# Shaping a minibinder against a fungal Sen15 protein

The target is a protein from Agaricomycotina fungi containing the domain of Sen15, a subunit of the tRNA-splicing endonuclease. Its site combines an exposed strand with a neighboring loop and helix.

Target sequence: MLHSSLSPLQPFLQKYPSSAPSLIQAYSDLLFTQHWTELTLLDLPVGRVAISGHKPTEQGAKLVLPCSLDESLSLHWLSQVFAALGPQVPELYLGIVSPDSSIVYYKISKGIVKPPM

Starting minibinder, 93 residues: SIELEFEFVLPDDGDIRLIFTLSSTASSAAIFETFRKLLINFVETINLTEEELEDLLEQIKSAYDELEENGIDYDEGDLDEFIEELIEIHRRR

The two are predicted to dock like this:
Amino acid sequence: MLHSSLSPLQPFLQKYPSSAPSLIQAYSDLLFTQHWTELTLLDLPVGRVAISGHKPTEQGAKLVLPCSLDESLSLHWLSQVFAALGPQVPELYLGIVSPDSSIVYYKISKGIVKPPM
Amino acid sequence: SIELEFEFVLPDDGDIRLIFTLSSTASSAAIFETFRKLLINFVETINLTEEELEDLLEQIKSAYDELEENGIDYDEGDLDEFIEELIEIHRRR
């Protein structure tokens, strides 16, 4: 049984069972430990769910992509994630969940626009 | 938290810049294992020049120094093994 505060996850846990453990851990940590507010869920076309929310002390919504430590992530795949999020999204946090249920966050951002040739 | 910054250039698509922001509540083991695993995944999937690899290795050493300054200790042998693993992955390409 999920804690009642986690009920928004239900449709996505059913849709994406392989990523459910990492999604639960990231959402719980952001809500209860990091104290983010206004958490919403984004169903991305790359087959993953991102968490949008407001980090305390910062302006604007931030995005977290829950991932398992056991999966292989590539820069090509991250490029596809940024394409799905749109050009106005300059950064993304990866929430890496270990088998012991701990989570570490890494911010990934798009680089500077390349100079013209 | 600790902010570490280095960049990779993806062919055709633009730059992705990694800025490492760490949670201080994670165990040292979790921090180092996630850091190592993430970077291995990236190096395995991109074509780095030798100069880009050297820059990455220096940024990793600087990150380990910064972690230690913030009370997150590491074994120098573990850092050496990590660096050699990245060099070997690059060499196999």
């Amino acid at each position: 049984m999920l804690h009642s505060s986690l009920s928004p996850l239900q449709p996505f846990l059913q849709k994406y069972p392989s990523s459910a453990p990492s999604l639960i851990q990231a959402y719980s940590d952001l809500l209860f430990t990091q104290h983010w507010t206004e958490l919403t869920l984004l169903d991305l076309p790359v087959g993953r769910v991102a968490i949008s929310g407001h980090k305390p002390t910062e302006q604007g919504a931030k995005l977290v992509l829950p991932c398992s430590l056991d999966e292989s992530l590539s820069l090509h795949w991250l490029s596809q994630v940024f394409a799905a999020l749109g050009p106005q999204v300059p950064e993304l946090y990866l929430g890496i969940v270990s088998p012991d249920s701990s989570i570490v966050y890494y911010k990934i951002s798009k680089g500077i626009v390349k100079p013209p040739m | 938290s600790i902010e570490l910054e280095f960049e990779f250039v993806l062919p055709d698509d633009g730059d992705i810049r990694l800025i490492f922001t760490l949670s201080s509540t994670a165990s040292s083991a979790a921090i180092f294992e996630t850091f190592r695993k993430l970077l291995i995944n990236f190096v395995e999937t991109i074509n780095l020049t030798e100069e880009e690899l050297e820059d990455l290795l220096e940024q990793i050493k600087s990150a380990y120094d910064e972690l230690e300054e913030n009370g997150i200790d590491y074994d120098e042998g573990d850092l050496d093994e990590f660096i050699e693993e990245l060099i070997e992955i690059h060499r196999r390409r």

The binder's second strand pairs with the target strand around K107 to G111, while its first helix lies across target L69, L75 and Y106. Every structure and outcome here is computed, and nothing has been measured. Each mutant is compared with the template, the best design up to that point, and all changes are in the binder.

## 1. Positions 16 and 31

With I to L at loop position 16 and I to M at helix position 31, predicted binding worsens. Residue 16 leaves target L75 and L78 for K110, and residue 31 loses its backbone hydrogen bond to target Y106. Either loss could be responsible.

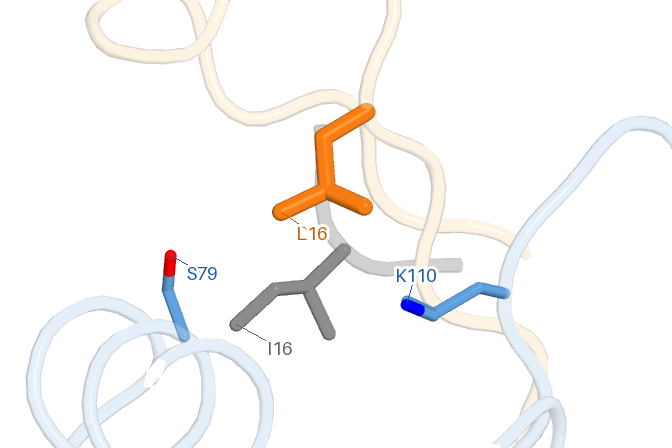
I to L at position 16 near target S79 and K110, with the old side chain gray, the new one orange and target residues blue. Dashes in these pictures mark polar contacts in a single prediction; the text goes by what most predictions agree on, which may be fewer bonds.

## 2. Position 41

Grafting N to Y at position 41 onto the template loosens its predicted grip. The asparagine rests against target S72, whereas the tyrosine hydrogen-bonds to the target backbone from L73 to L75. Binder F42 loses touch with target S74, so the ring may gain its contacts at a neighbor's expense.

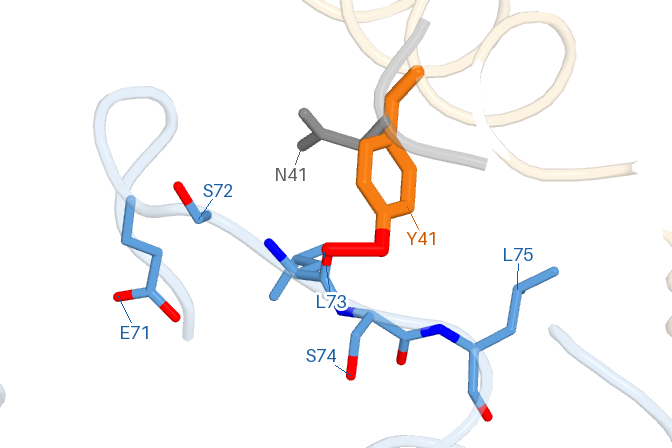
N to Y at position 41, with target E71 through L75.

## 3. Position 42

If F to Y were made at position 42, binding would probably be compromised. The phenylalanine lies against target S74, L75 and L78, but tyrosine keeps only L75, although binder N41 gains a backbone hydrogen bond to target L73. A hydroxyl presumably suits this leucine-rich patch poorly.

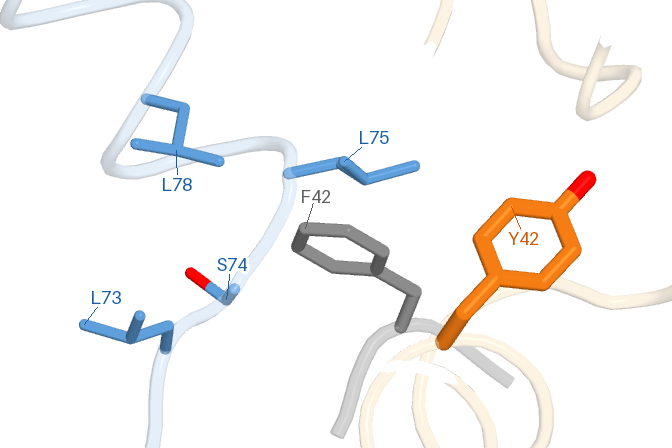
F to Y at position 42, with target L73, S74, L75 and L78.

## 4. Positions 35 and 42

For F to Y at position 35 with F to L at position 42, the predicted verdict is much worse. Residue 35 keeps its hold on target Y106, while the smaller residue 42 reaches only target L75. That points toward position 42, without isolating it.

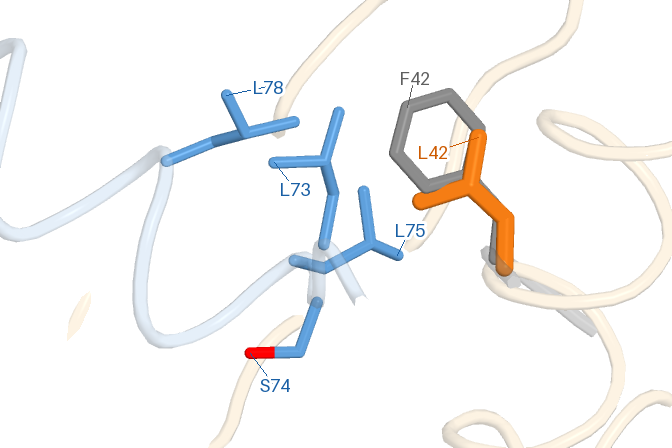
F to L at position 42, with target L73, S74, L75 and L78.

## 5. Positions 17 and 21

Introducing R to L at position 17 and T to W at position 21 leaves the modelled grip about the same. In this strand, residue 17 loses its backbone hydrogen bond to target S109, and residue 21 only grazes the target before and after. The contacts do not explain why the lost bond is tolerated. The template stays.

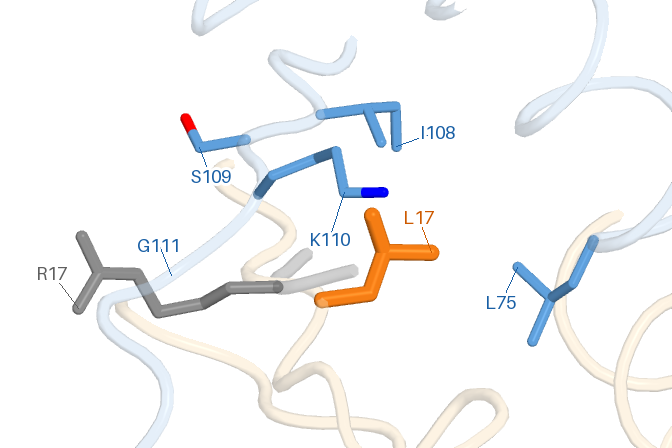
R to L at position 17, with target L75 and I108 through G111.

## 6. Positions 13, 15, 16 and 34

With D to H at positions 13 and 15, I to T at position 16 and T to Y at position 34, binding would probably suffer badly. The mutant cannot be placed reliably on the target. In the template, binder T34 nestles among target L69, I96, V104 and Y106, where tyrosine might not fit, but the loop changes could also be responsible.

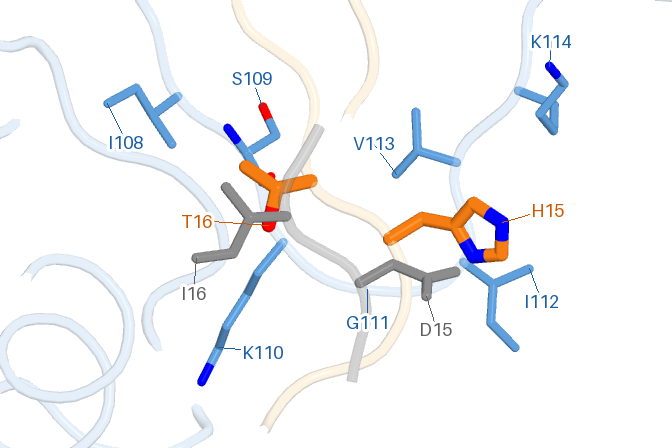
I to T at position 16 and D to H at position 15, with target I108 through K114.

## 7. Position 3

For E to W at position 3, the prediction is weaker binding. The glutamate has no lasting contact, while tryptophan reaches target Q34, W36, K55, Y93 and Y105. However, binder I31 loses its hydrogen bond to target Y106, and binder F42 loses target S74. The new patch seems to compete with the helix's seating.

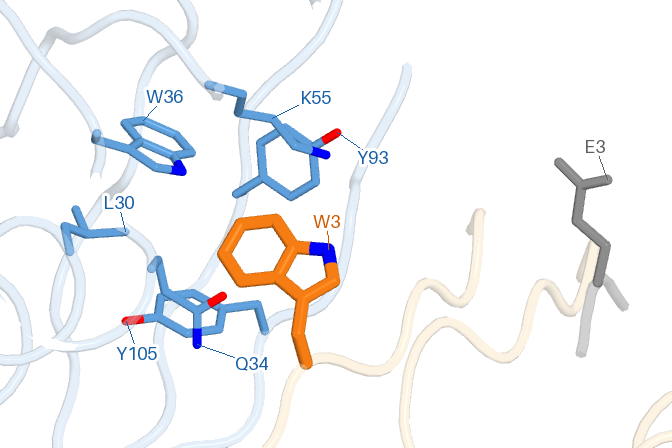
E to W at position 3, with target Q34, W36, K55, Y93 and Y105.

## 8. Positions 3, 17, 18 and 22

Combining E to Y at position 3, R to K at position 17, L to I at position 18 and L to P at position 22 greatly loosens the predicted grip. No dependable binding mode emerges. In the template, residues 17, 18 and 22 meet target S109, I108 and Y106, respectively. Proline lacks an amide hydrogen and could disrupt this strand, though it is not tested alone.

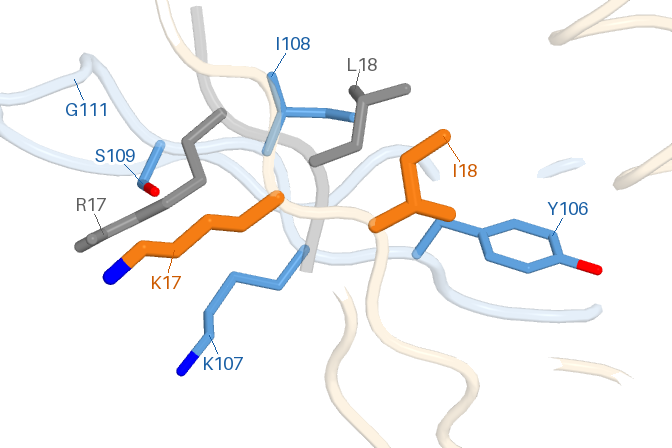
R to K at position 17 and L to I at position 18, with target Y106 through S109 and G111.

## 9. Positions 7, 10, 16 and 17

Given E to Q at position 7, L to I at position 10, I to V at position 16 and R to P at position 17, binding is expected to weaken. The binder shifts, and its residues 15, 17 and 19 lose their backbone bonds to target G111, S109 and K107. Proline again is a plausible cause, though V16 also leaves the target leucines for K110.

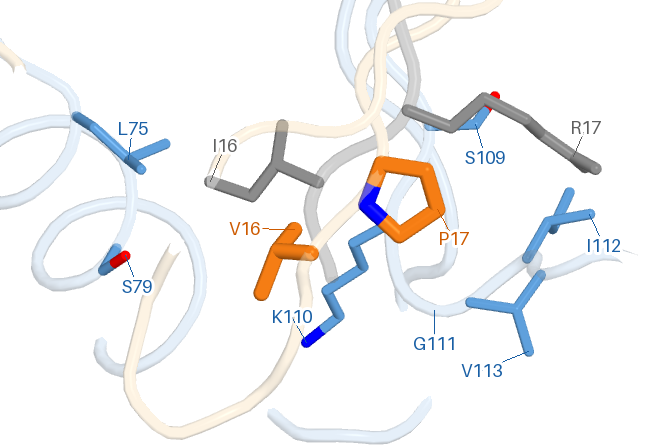
R to P at position 17 and I to V at position 16, with target L75, S79 and S109 through V113.

## 10. Position 33

With E to R at position 33, predicted binding improves. Like glutamate, arginine leans on target L69, but it adds hydrogen bonds to target S98 and S102 and a salt bridge with D100. A long, positive side chain appears to suit this acidic, polar corner, even though binder T34 loses target L69. This mutant becomes the template.

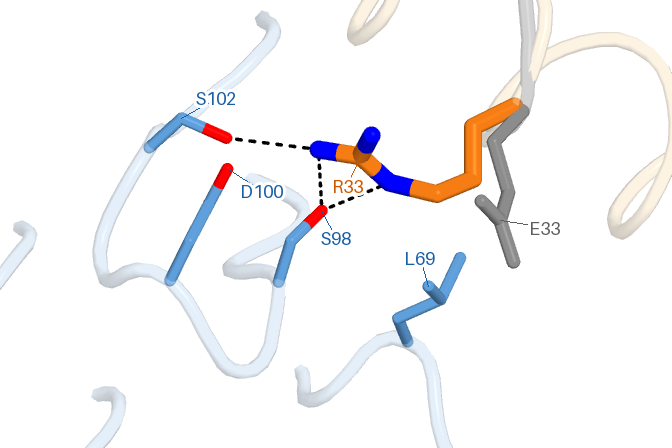
E to R at position 33, with target L69, S98, D100 and S102.

## 11. Position 42

Putting F to H at position 42 into the template weakens its computed hold. Histidine keeps target L75 but loses L78. As with tyrosine, a more polar ring seems a poor match here.

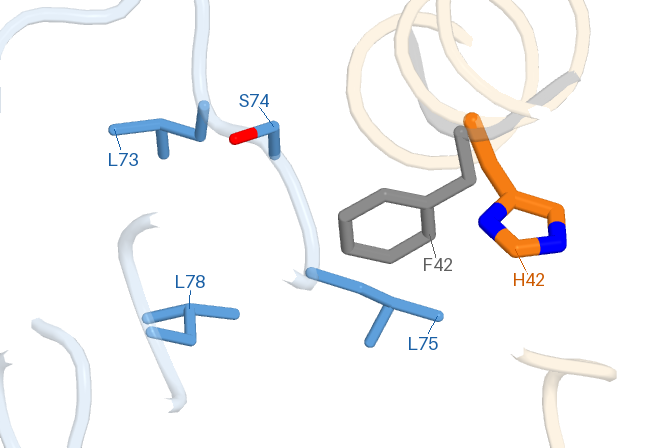
F to H at position 42, with target L73, S74, L75 and L78.

## 12. Positions 26 and 42

If A to L at position 26 and F to T at position 42 were made, binding would probably be severely compromised. Residue 26 loses its faint contact with target I103 and V104. Threonine gives up target L78, binder I46 leaves target L75, and binder E3 approaches the like-charged target E58. Poorer coverage of the leucines probably contributes.

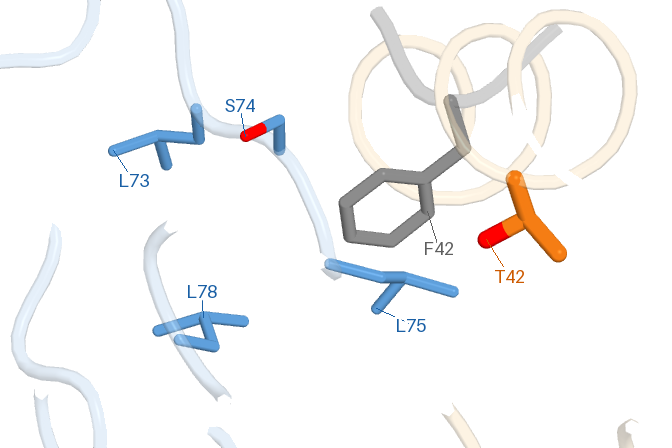
F to T at position 42, with target L73, S74, L75 and L78.

## 13. Positions 24, 26, 30 and 38

For S to V at position 24, A to K at position 26, A to L at position 30 and L to I at position 38, predicted binding is far worse. Residues 24 and 26 lose their light contacts, while residue 38 stays against target Y106. Binder L30 now presses against target S98 and S102 to V104, and binder R33 loses its bonds to target S98 and D100. The leucine may be crowding the arginine out.

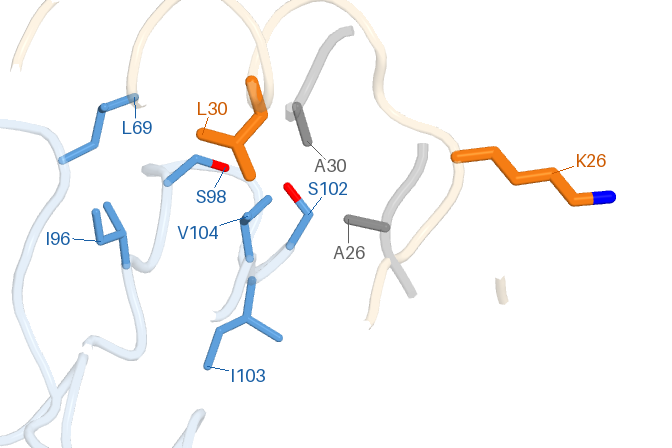
A to L at position 30 and A to K at position 26, with target L69, I96, S98 and S102 through V104.

## 14. Positions 18, 19, 22 and 23

Grafting on L to F at position 18, I to W at position 19, L to V at position 22 and S to D at position 23 tightens the predicted grip. Residue 18 stays against target I108, and residue 19 trades a backbone bond to target S109 for side-chain contact with S109, K114 and P115. Residues 22 and 23 give up packing against target Y106 and a backbone bond to Y105, respectively. The broader aromatic surface may outweigh these losses, but no change is isolated. All four carry forward.

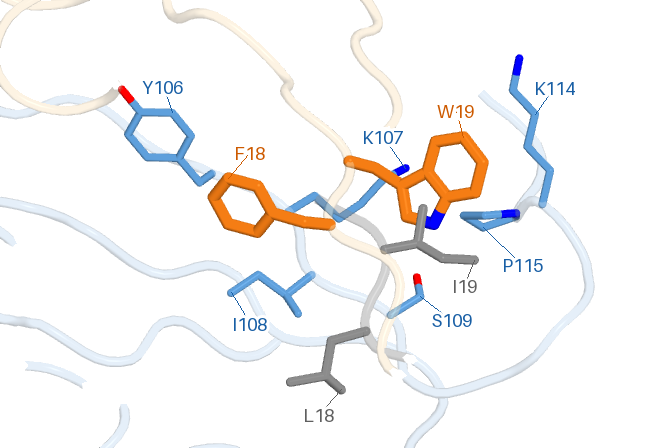
L to F at position 18 and I to W at position 19, with target Y106 through S109, K114 and P115.

## 15. Positions 16, 23, 30 and 42

With I to L at position 16, D to K at position 23, A to E at position 30 and F to L at position 42, binding is expected to be much weaker. Despite gaining hydrogen bonds, binder K23 sits near target K55 and binder E30 near target D100, both like-charge pairings. Binder R33 again loses its bonds to target S98 and D100, and residue 42 loses target L75. Repulsion and poorer packing could both matter.

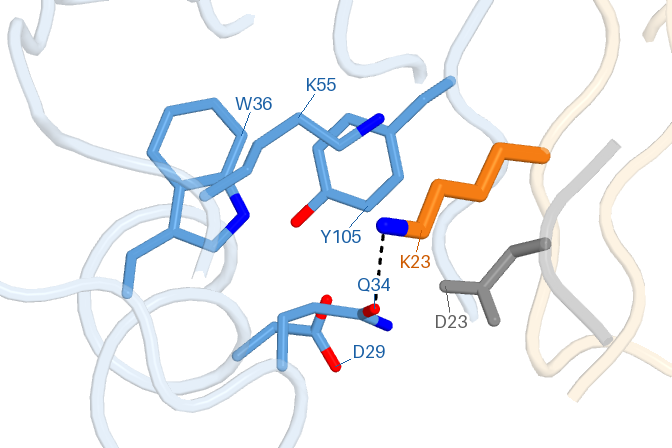
D to K at position 23, with target D29, Q34, W36, K55 and Y105.

## 16. Positions 16 and 45

For I to E at position 16 with T to S at position 45, the predicted verdict is better. Where isoleucine merely touches target K110, glutamate forms a salt bridge. Serine stays against target S74 and adds a hydrogen bond to the L75 backbone. Elsewhere, binder E5 pairs with target K114, and binder F42 trades target L78 for L73. Either change could account for the gain, and both are kept.

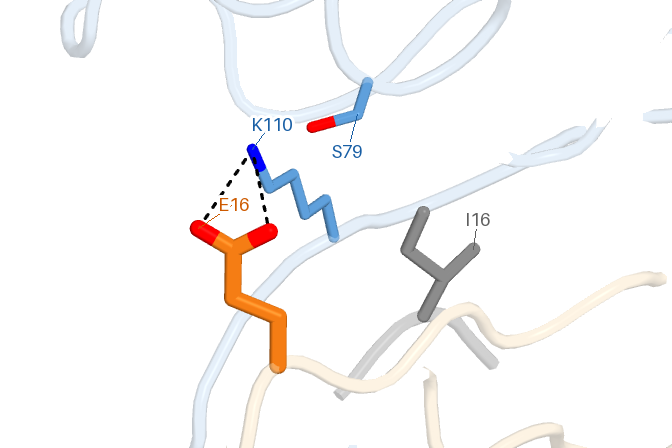
I to E at position 16, with target S79 and K110.

## What the target wants

Mutant 16 is the best design overall, with a confidently modelled interface and predicted binding far better than at the start.

Final sequence: SIELEFEFVLPDDGDERFWFTVDSTASSAAIFRTFRKLLINFVESINLTEEELEDLLEQIKSAYDELEENGIDYDEGDLDEFIEELIEIHRRR

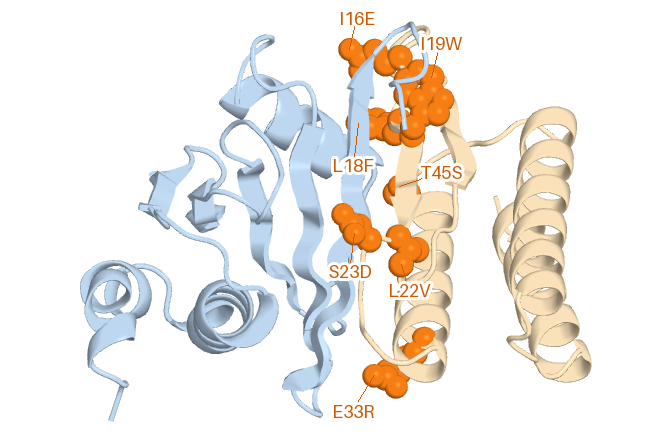
The final complex, with the target pale blue, the binder pale orange and side chains that differ from the start as orange spheres.

The predictions favor a binder strand whose backbone, at positions 17, 19, 21 and 23, pairs with target G111, S109, K107 and Y105. Aromatic side chains appear to suit it: binder F18 and F20 cover target L78 and I108, and W19 reaches target K114 and P115. On the binder helix, compact T34 and hydrophobic F35 and L38 gather around target Y106, while phenylalanine at position 42 fares better beside target L75 than any replacement tried.

Around this core, the models favor complementary charges. The clearest case is binder R33 against target D100, while binder E5, E16 and D23 meet target K114, K110 and K55. The predictions argue against polar rings at position 42 and bulky aromatics at positions 3 and 41. Less directly, they also discourage proline in the pairing strand, large residues at position 30 and like charges facing each other.